# A nanobody interface on MgrA

## The starting design

The target is MgrA, a helix-turn-helix transcriptional regulator from Bacillales, and the binder is a 121-residue nanobody. All structures and outcomes here come from computation rather than experiment.

Target sequence: MELNSYFTDIYYYLHPTHEQTISHQSVRILQMIQKEDDVTVSFVSVALKISHNTASEHIKKLVKNGWIIKNRSEQDQRKVYLELTSAGIAVLKENTELDELKLQKALNKLKEDEKTQVIQAFRLLSEAAK

Starting nanobody: QVQLQESGGGLVQAGGSLRLSCAASGRSISTLALGWYRQAPGKERELVATIGVDYITNYADSVRGRFTIARDNAKNTVYLQMNSLNPEDTAVYYCNAAIVDDDDVNGYEYWGQGTQVTVSS

Computed backbone of the complex, before any changes:
């Protein structure tokens, strides 16, 4: 309860105000490509528990938006993996990260040792979550 | 492959305007998502503007309302019109392209060499 209350405060006050939004499923796919190695259409299909055709259609939209590209594997030319473009990284940041300016302004209200404590606490939880 | 060549950079006074051009060769831009990025000294490269094959545009908040991205498929060129420039706009500006053909499994992201824009007070 206490930790979740602080998290919802942080999200509410520090969330980006940009109007560019993408679907939850698109964010999940972009994050998957960012955080996992060698993501394929089949990987997305399994991870999201959707058909290959449905996963392929989502991926086509992301390619058309210029957010991901497809690359054939050098080691196995039958495998096609997905990579984020610079535009894909940017849109993912806008939809998953806190607003950098707002975050910096909040951190600047803290003393240096308090700022260090916050960073260390987030690092611990981040490592535990993996 | 795709080659991108920027031009139009230079020195301009604050409040002034400048138009950047990026000529593409090797492939029609009709199959490319296009963008402009910039990098100031000691900072990370950041998105400025993008334009899709469907002409839908997106802009960084810092330039929205002041900059306009446009594509001219017939000239194989993408433009960035920069108005109301201020010193914080000083950076090297890079043209960027990504292949968006859904049948193309040799997707690549391409960059130009960059063009310097300097805004003096």
């Amino acid at each position: 309860m206490e930790l979740n209350s602080y998290f919802t405060d942080i999200y509410y006050y520090l969330h980006p105000t940009h109007e560019q939004t993408i679907s939850h499923q698109s964010v999940r796919i972009l994050q998957m490509i960012q955080k996992e190695d060698d993501v394929t259409v089949s990987f997305v299909s399994v991870a999201l528990k959707i058909s290959h055709n449905t996963a392929s259609e989502h991926i086509k939209k992301l390619v058309k938006n210029g957010w991901i590209i497809k690359n054939r594997s050098e080691q196995d030319q039958r495998k096609v993996y997905l990579e984020l473009t610079s535009a894909g990284i940017a849109v993912l940041k806008e939809n998953t990260e806190l607003d950098e300016l707002k975050l910096q302004k909040a951190l600047n209200k803290l003393k240096e040792d308090e700022k260090t404590q916050v960073i260390q606490a987030f690092r611990l939880l981040s490592e535990a979550a993996k | 492959q795709v080659q991108l060549q920027e031009s139009g950079g230079g020195l301009v006074q604050a409040g002034g305007s400048l138009r950047l051009s990026c000529a593409a060769s090797g492939r029609s831009i009709s199959t490319l998502a296009l963008g402009w990025y910039r990098q100031a000294p000691g900072k990370e490269r950041e998105l400025v503007a993008t334009i899709g094959v469907d002409y839908i545009t997106n802009y960084a908040d810092s330039v929205r309302g002041r900059f306009t991205i446009a594509r001219d498929n017939a000239k194989n060129t993408v433009y960035l019109q920069m108005n109301s420039l201020n010193p914080e706009d000083t950076a090297v500006y890079y043209c960027n392209a990504a292949i968006v053909d859904d049948d193309d499994v040799n997707g690549y992201e391409y960059w130009g060499q960059g063009t310097q824009v300097t805004v003096s007070s």

Numbering runs sequentially along each chain, not by an antibody scheme. The binder's CDR3 lies along a target strand, with Val105 and Gly107 pairing backbone to backbone with Arg72 and Lys70. Binder Val100 rests on target Val63 and Lys64, while binder Glu109 hydrogen-bonds to Ser86. Framework residues Tyr37, Leu47 and Trp111 cover the target helix carrying Ser86 and Ala90. From CDR2, Asn58 hydrogen-bonds to target Gln20.

## The CDR3 flanks and CDR2

Trial 1 assesses A98Y/E109Y, which is predicted to underperform the starting design by far. Ala98 only grazes target Ile69 and Thr85, whereas Glu109 lies against Thr85 and Ser86 and bonds to the serine's side chain and backbone. The variant finds no reliable pose. Crowding or lost hydrogen bonds could be responsible, and the two mutations cannot be separated.

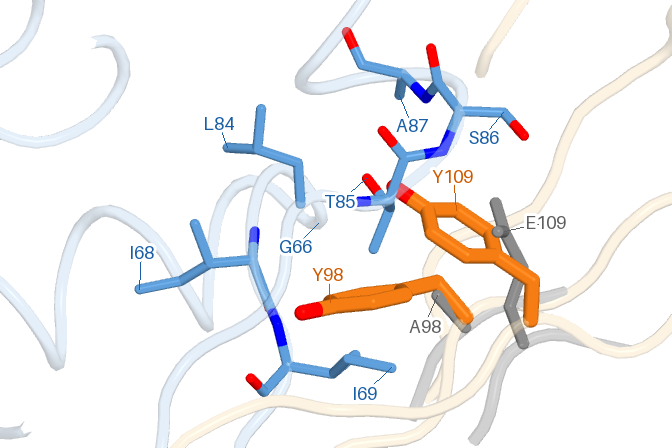
A98Y/E109Y overlaid on the earlier pose near target Ile69, Thr85 and Ser86, with old side chains gray, new ones orange and target residues blue. Each close-up shows one of several predicted models, with close polar atoms joined by dashes; the description keeps to bonds found in a majority of the models.

In trial 2, I56D in CDR2 gives a binder predicted to be tighter, and it becomes the working design. Ile56 has no consistent target contact, and Asp56 merely brushes Asn65. Nearby, binder Val53 gains a backbone hydrogen bond with target Lys64 and binder Asp54 a salt bridge to it, although Glu109 loses its packing on Ser86. The benefit may be indirect, with a more acidic loop settling against a lysine-bearing helix.

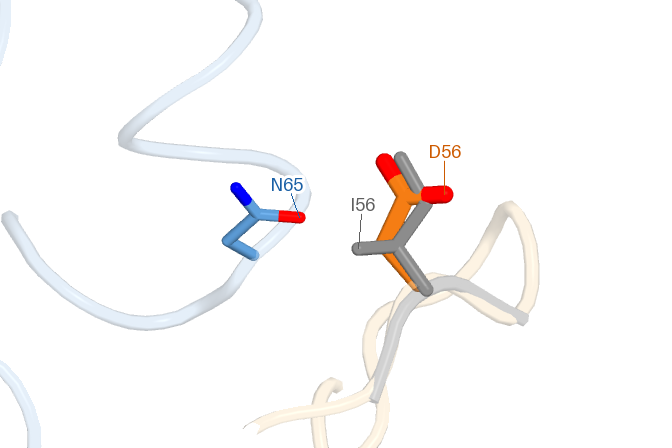
I56D beside target Asn65, with the old binder overlaid on the new pose.

Trial 3, N58G, is predicted to be strongly unfavorable. Asn58 now only skims target Thr21, Trp67, Val91 and Glu94, yet with glycine no dependable pose emerges. Such light contacts hardly explain this, though glycine may leave a gap or loosen CDR2.

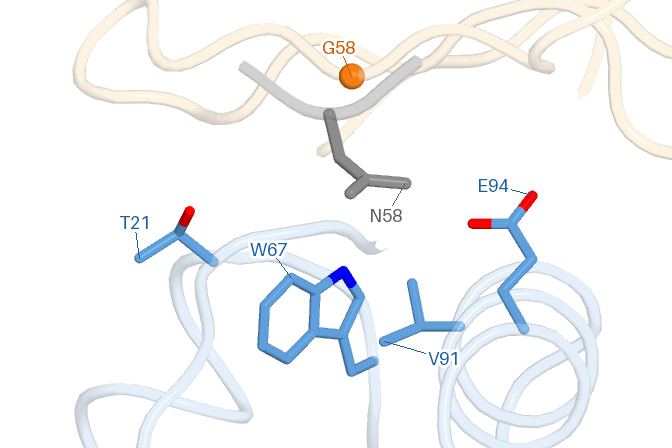
N58G facing target Thr21, Trp67, Val91 and Glu94.

With G107Q in trial 4, the binder is expected to underperform the working design. Gln107 keeps the glycine's backbone pairing with target Lys70, adds a hydrogen bond to that backbone and packs against Ile69 and Lys70. However, binder Asp54 loses its salt bridge to Lys64, so fitting a side chain here may disturb CDR2.

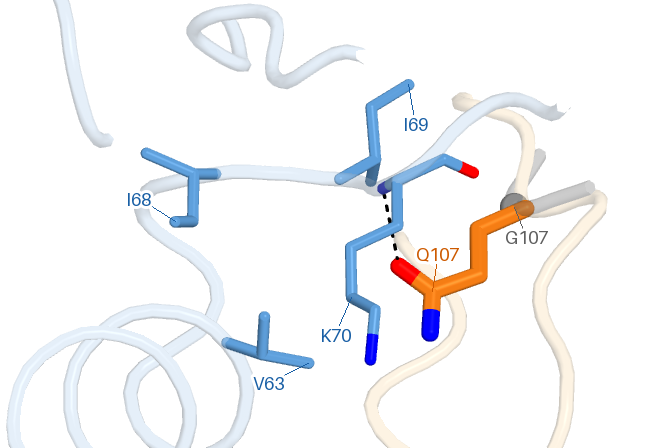
G107Q beside target Ile69 and Lys70.

Trial 5, G52N, is modelled as binding more tightly and is carried forward. Gly52 scarcely reaches target Lys64 and Asn65, while the asparagine rests on Asn65 and hydrogen-bonds to it, a plausible pairing of amides. Binder Asn58 gains packing on Gln20, Asp102 a salt bridge to Lys70 and Gly107 a backbone bond to Asn71. The backbone bond from Val53 to target Lys64 disappears.

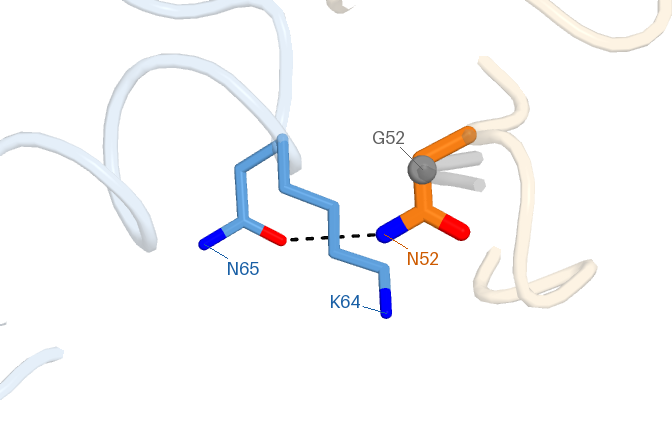
G52N beside target Lys64 and Asn65.

Trial 6 combines N58Y/A98V, with a favorable predicted effect, and both join the working design. Where Asn58 packs only on target Gln20, Tyr58 spans Gln20, Ile22, Trp67 and Val91 and hydrogen-bonds to Glu94 and Asn95. A ring tipped with a hydroxyl suits this nonpolar patch and its polar rim. Val98 turns the alanine's glancing contacts into packing on target Gly66 and Thr85. Binder Asn52 and Asp54 now lean on Lys64, and Tyr37 on Ala87, while the previous trial's CDR3 gains and Asn52's packing on Asn65 fade. This trial alone cannot divide the credit.

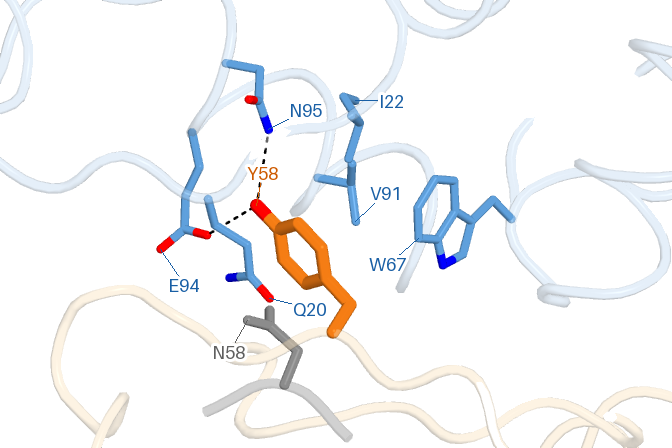
N58Y among target Gln20, Ile22, Trp67, Val91, Glu94 and Asn95.

## CDR3 and the base of CDR2

Trial 7 assesses E109M, predicted to underperform the working design. Methionine keeps the glutamate's packing on target Thr85 but loses contact with Ser86, including the side-chain and backbone hydrogen bonds. This helix end appears to need a good hydrogen-bond acceptor.

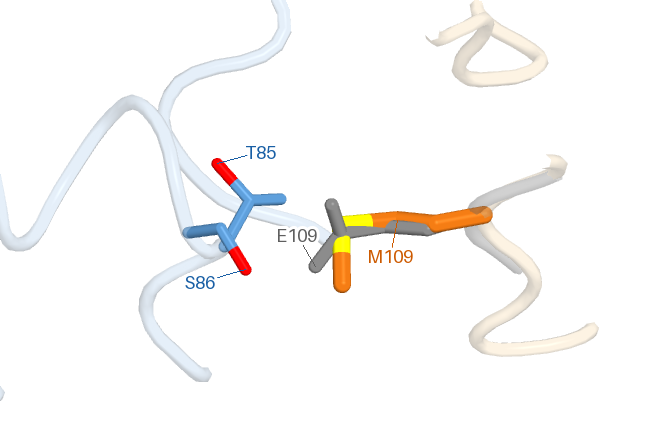
E109M beside target Thr85 and Ser86.

In trial 8, V105W is predicted to bind on par with the working design, which keeps valine. Both residues lie against target Arg72, and the backbone pairing moves from Asn71 to Arg72. The larger ring finds no additional partner.

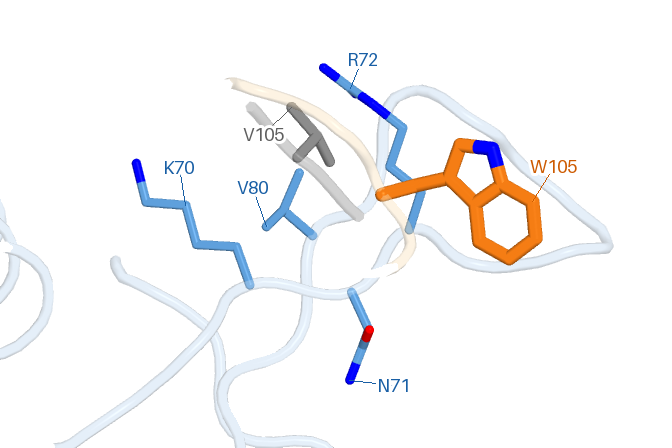
V105W along target Lys70, Asn71, Arg72 and Val80.

Trial 9, T50D, has a strongly unfavorable computed effect. Thr50 sits lightly against target Trp67 and Ala87. With aspartate the nanobody adopts a different pose, in which Asp50 bonds to target His52 and touches Asn53. The original site probably cannot accommodate a charge beside those largely nonpolar residues.

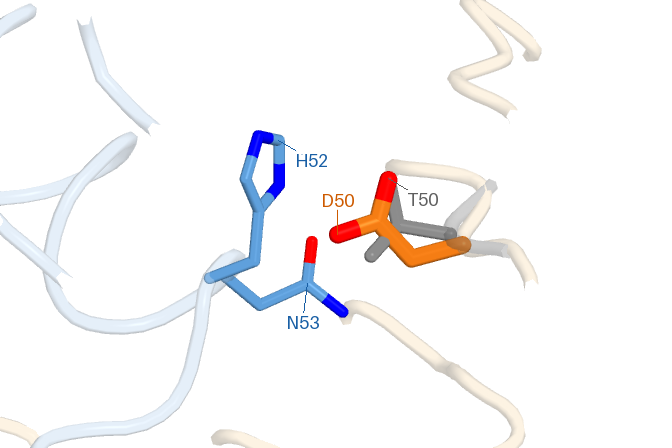
T50D near target His52 and Asn53, with the old binder overlaid on the new pose.

With V105Q in trial 10, the binder is expected to perform like the working design, and valine again stays. Gln105 gives up the backbone bond to target Asn71 and the packing on Arg72, only grazing Lys70. Binder Asn106 gains packing on Asn71, which may compensate.

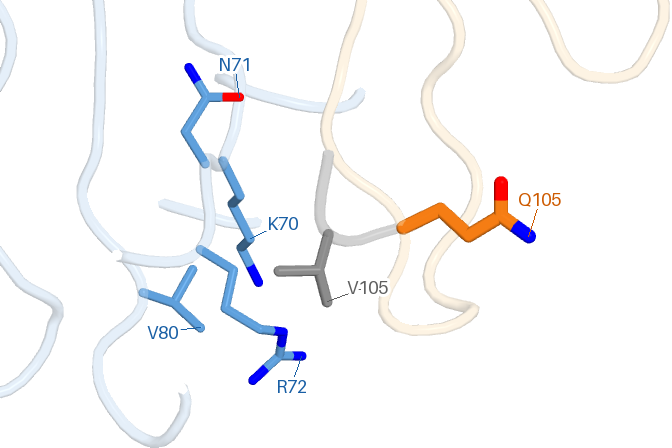
V105Q along target Lys70, Asn71, Arg72 and Val80.

## CDR2 opposite Lys64 and Trp67

Trial 11, V53Q, is modelled as binding about equally well and is not kept. Val53 rests against target Lys64, whereas glutamine hardly meets it, suggesting that this side-chain packing contributes little.

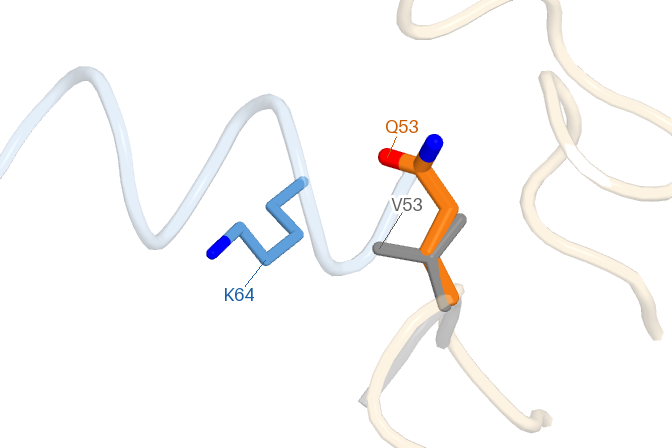
V53Q beside target Lys64.

Trial 12, the reversion N52G, is predicted to be favorable and enters the working design. The asparagine's bond to target Asn65 and packing on Lys64 dwindle to light contact, and binder Asp54 stops packing on Lys64. In exchange, binder Val53 recovers its backbone bond with Lys64, and Thr50 hydrogen-bonds to Trp67. The preference at position 52 thus depends on context: with Tyr58 and Val98 present, glycine may let CDR2 seat better.

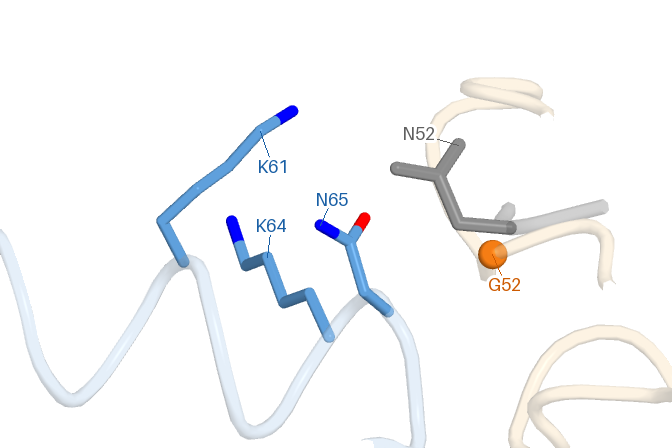
N52G beside target Lys61, Lys64 and Asn65.

Trial 13 assesses Y58R, expected to underperform the working design. Arginine still covers target Gln20, Trp67 and Val91 but misses Ile22 and the tyrosine's bonds to Glu94 and Asn95. Binder Leu47 gains packing on Ala87, yet Thr50 loses its bond to Trp67, and Val53 and Asp54 lose theirs to Lys64. A flexible, charged chain seems a poor substitute for the ring.

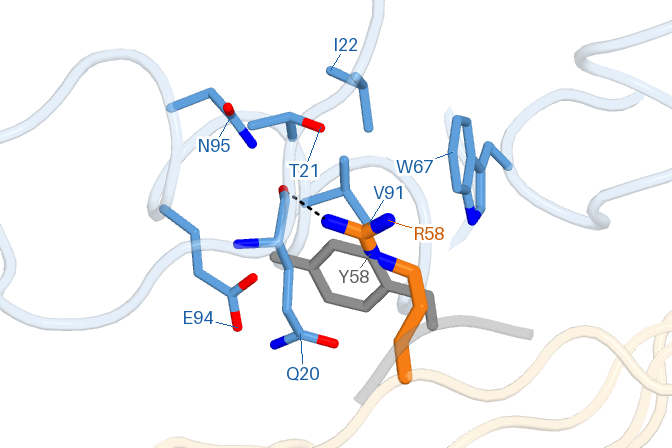
Y58R among target Gln20, Ile22, Trp67, Val91, Glu94 and Asn95.

In trial 14, Y58N gives a binder predicted to be looser. Of the tyrosine's contacts, only packing on target Trp67 survives, and binder Asp61 no longer rests on Glu94. Because Val98 is still present, this reversion shows a contribution from Tyr58 itself.

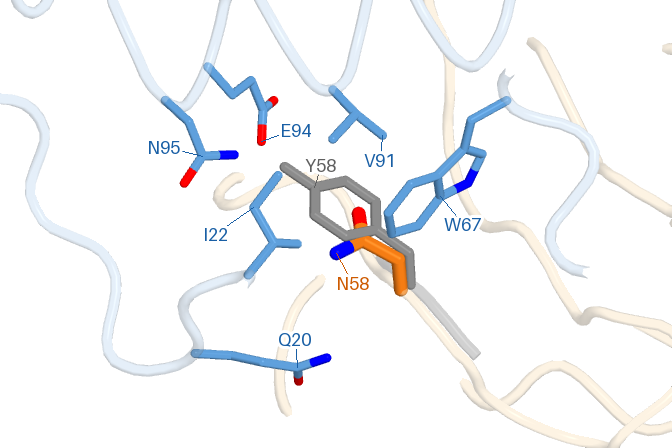
Y58N facing target Gln20, Ile22, Trp67, Val91, Glu94 and Asn95.

## The middle of CDR3

Trial 15, N106P, is computed to be neutral for binding and is not kept. Asn106 lies against target Asn71 and bonds to the Arg72 backbone, while proline just brushes Lys70 and Asn71. Those contacts seem dispensable, unless a stiffer loop offsets their loss.

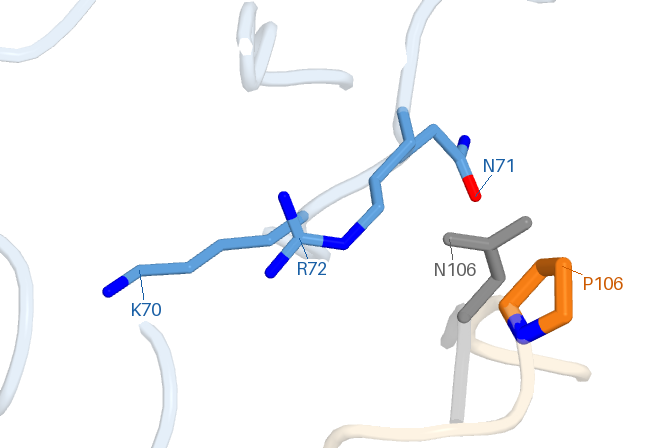
N106P along target Lys70, Asn71 and Arg72.

With D103Q in trial 16, the binder is predicted to perform like the working design, which stays unchanged. Asp103 only skims target Arg72, and glutamine has no lasting contact, consistent with a position outside the core interface.

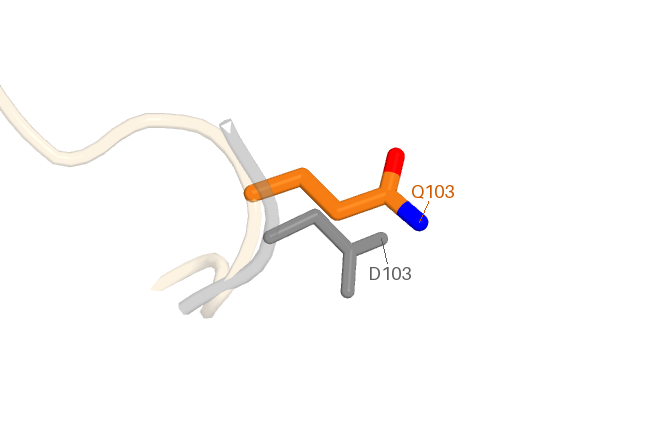
D103Q, with no target residue close enough to be drawn.

## The final design

The best design overall carries I56D/N58Y/A98V. It is predicted to bind far better than the start, with a confidently modelled interface in which binder Asp56 now forms a salt bridge with target Lys61.

Final nanobody: QVQLQESGGGLVQAGGSLRLSCAASGRSISTLALGWYRQAPGKERELVATIGVDYDTYYADSVRGRFTIARDNAKNTVYLQMNSLNPEDTAVYYCNAVIVDDDDVNGYEYWGQGTQVTVSS

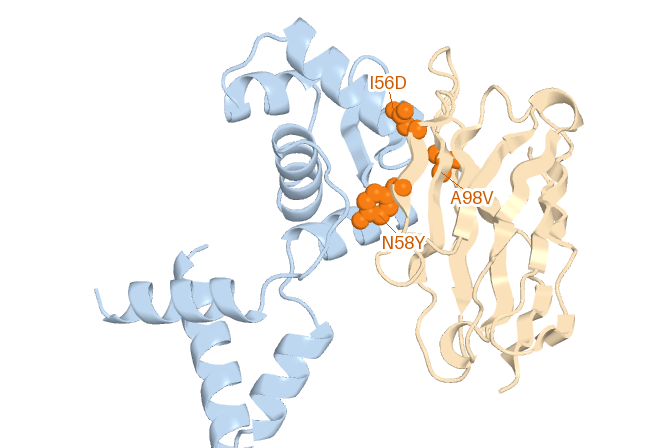
The final complex, with the target pale blue, the binder pale orange and side chains that differ from the start as orange spheres.

## What MgrA wants from a binder

The predictions favor tyrosine at binder position 58, covering target Gln20, Ile22, Trp67 and Val91 while bonding to Glu94 and Asn95. They also favor an acidic CDR2, with Asp54 and Asp56 facing target Lys64 and Lys61. In this setting, glycine at 52 goes with a backbone bond from Val53 to Lys64 and a bond from Thr50 to Trp67.

In CDR3, the models favor Glu109 bonding to target Ser86 and Gly107 pairing with the Lys70 backbone. Val98 fits against target Gly66 and Thr85, though its own contribution is untested. Val100 and the framework contacts on the Ser86 helix persist but are never varied. Binder positions 53, 103, 105 and 106 tolerate the substitutions tried, with no predicted gain.

The predictions argue against aspartate at 50, glycine, asparagine or arginine at 58, glutamine at 107, methionine at 109, and tyrosines at 98 and 109 together. A new local contact can come with losses elsewhere, so each mutation is best judged across the whole interface.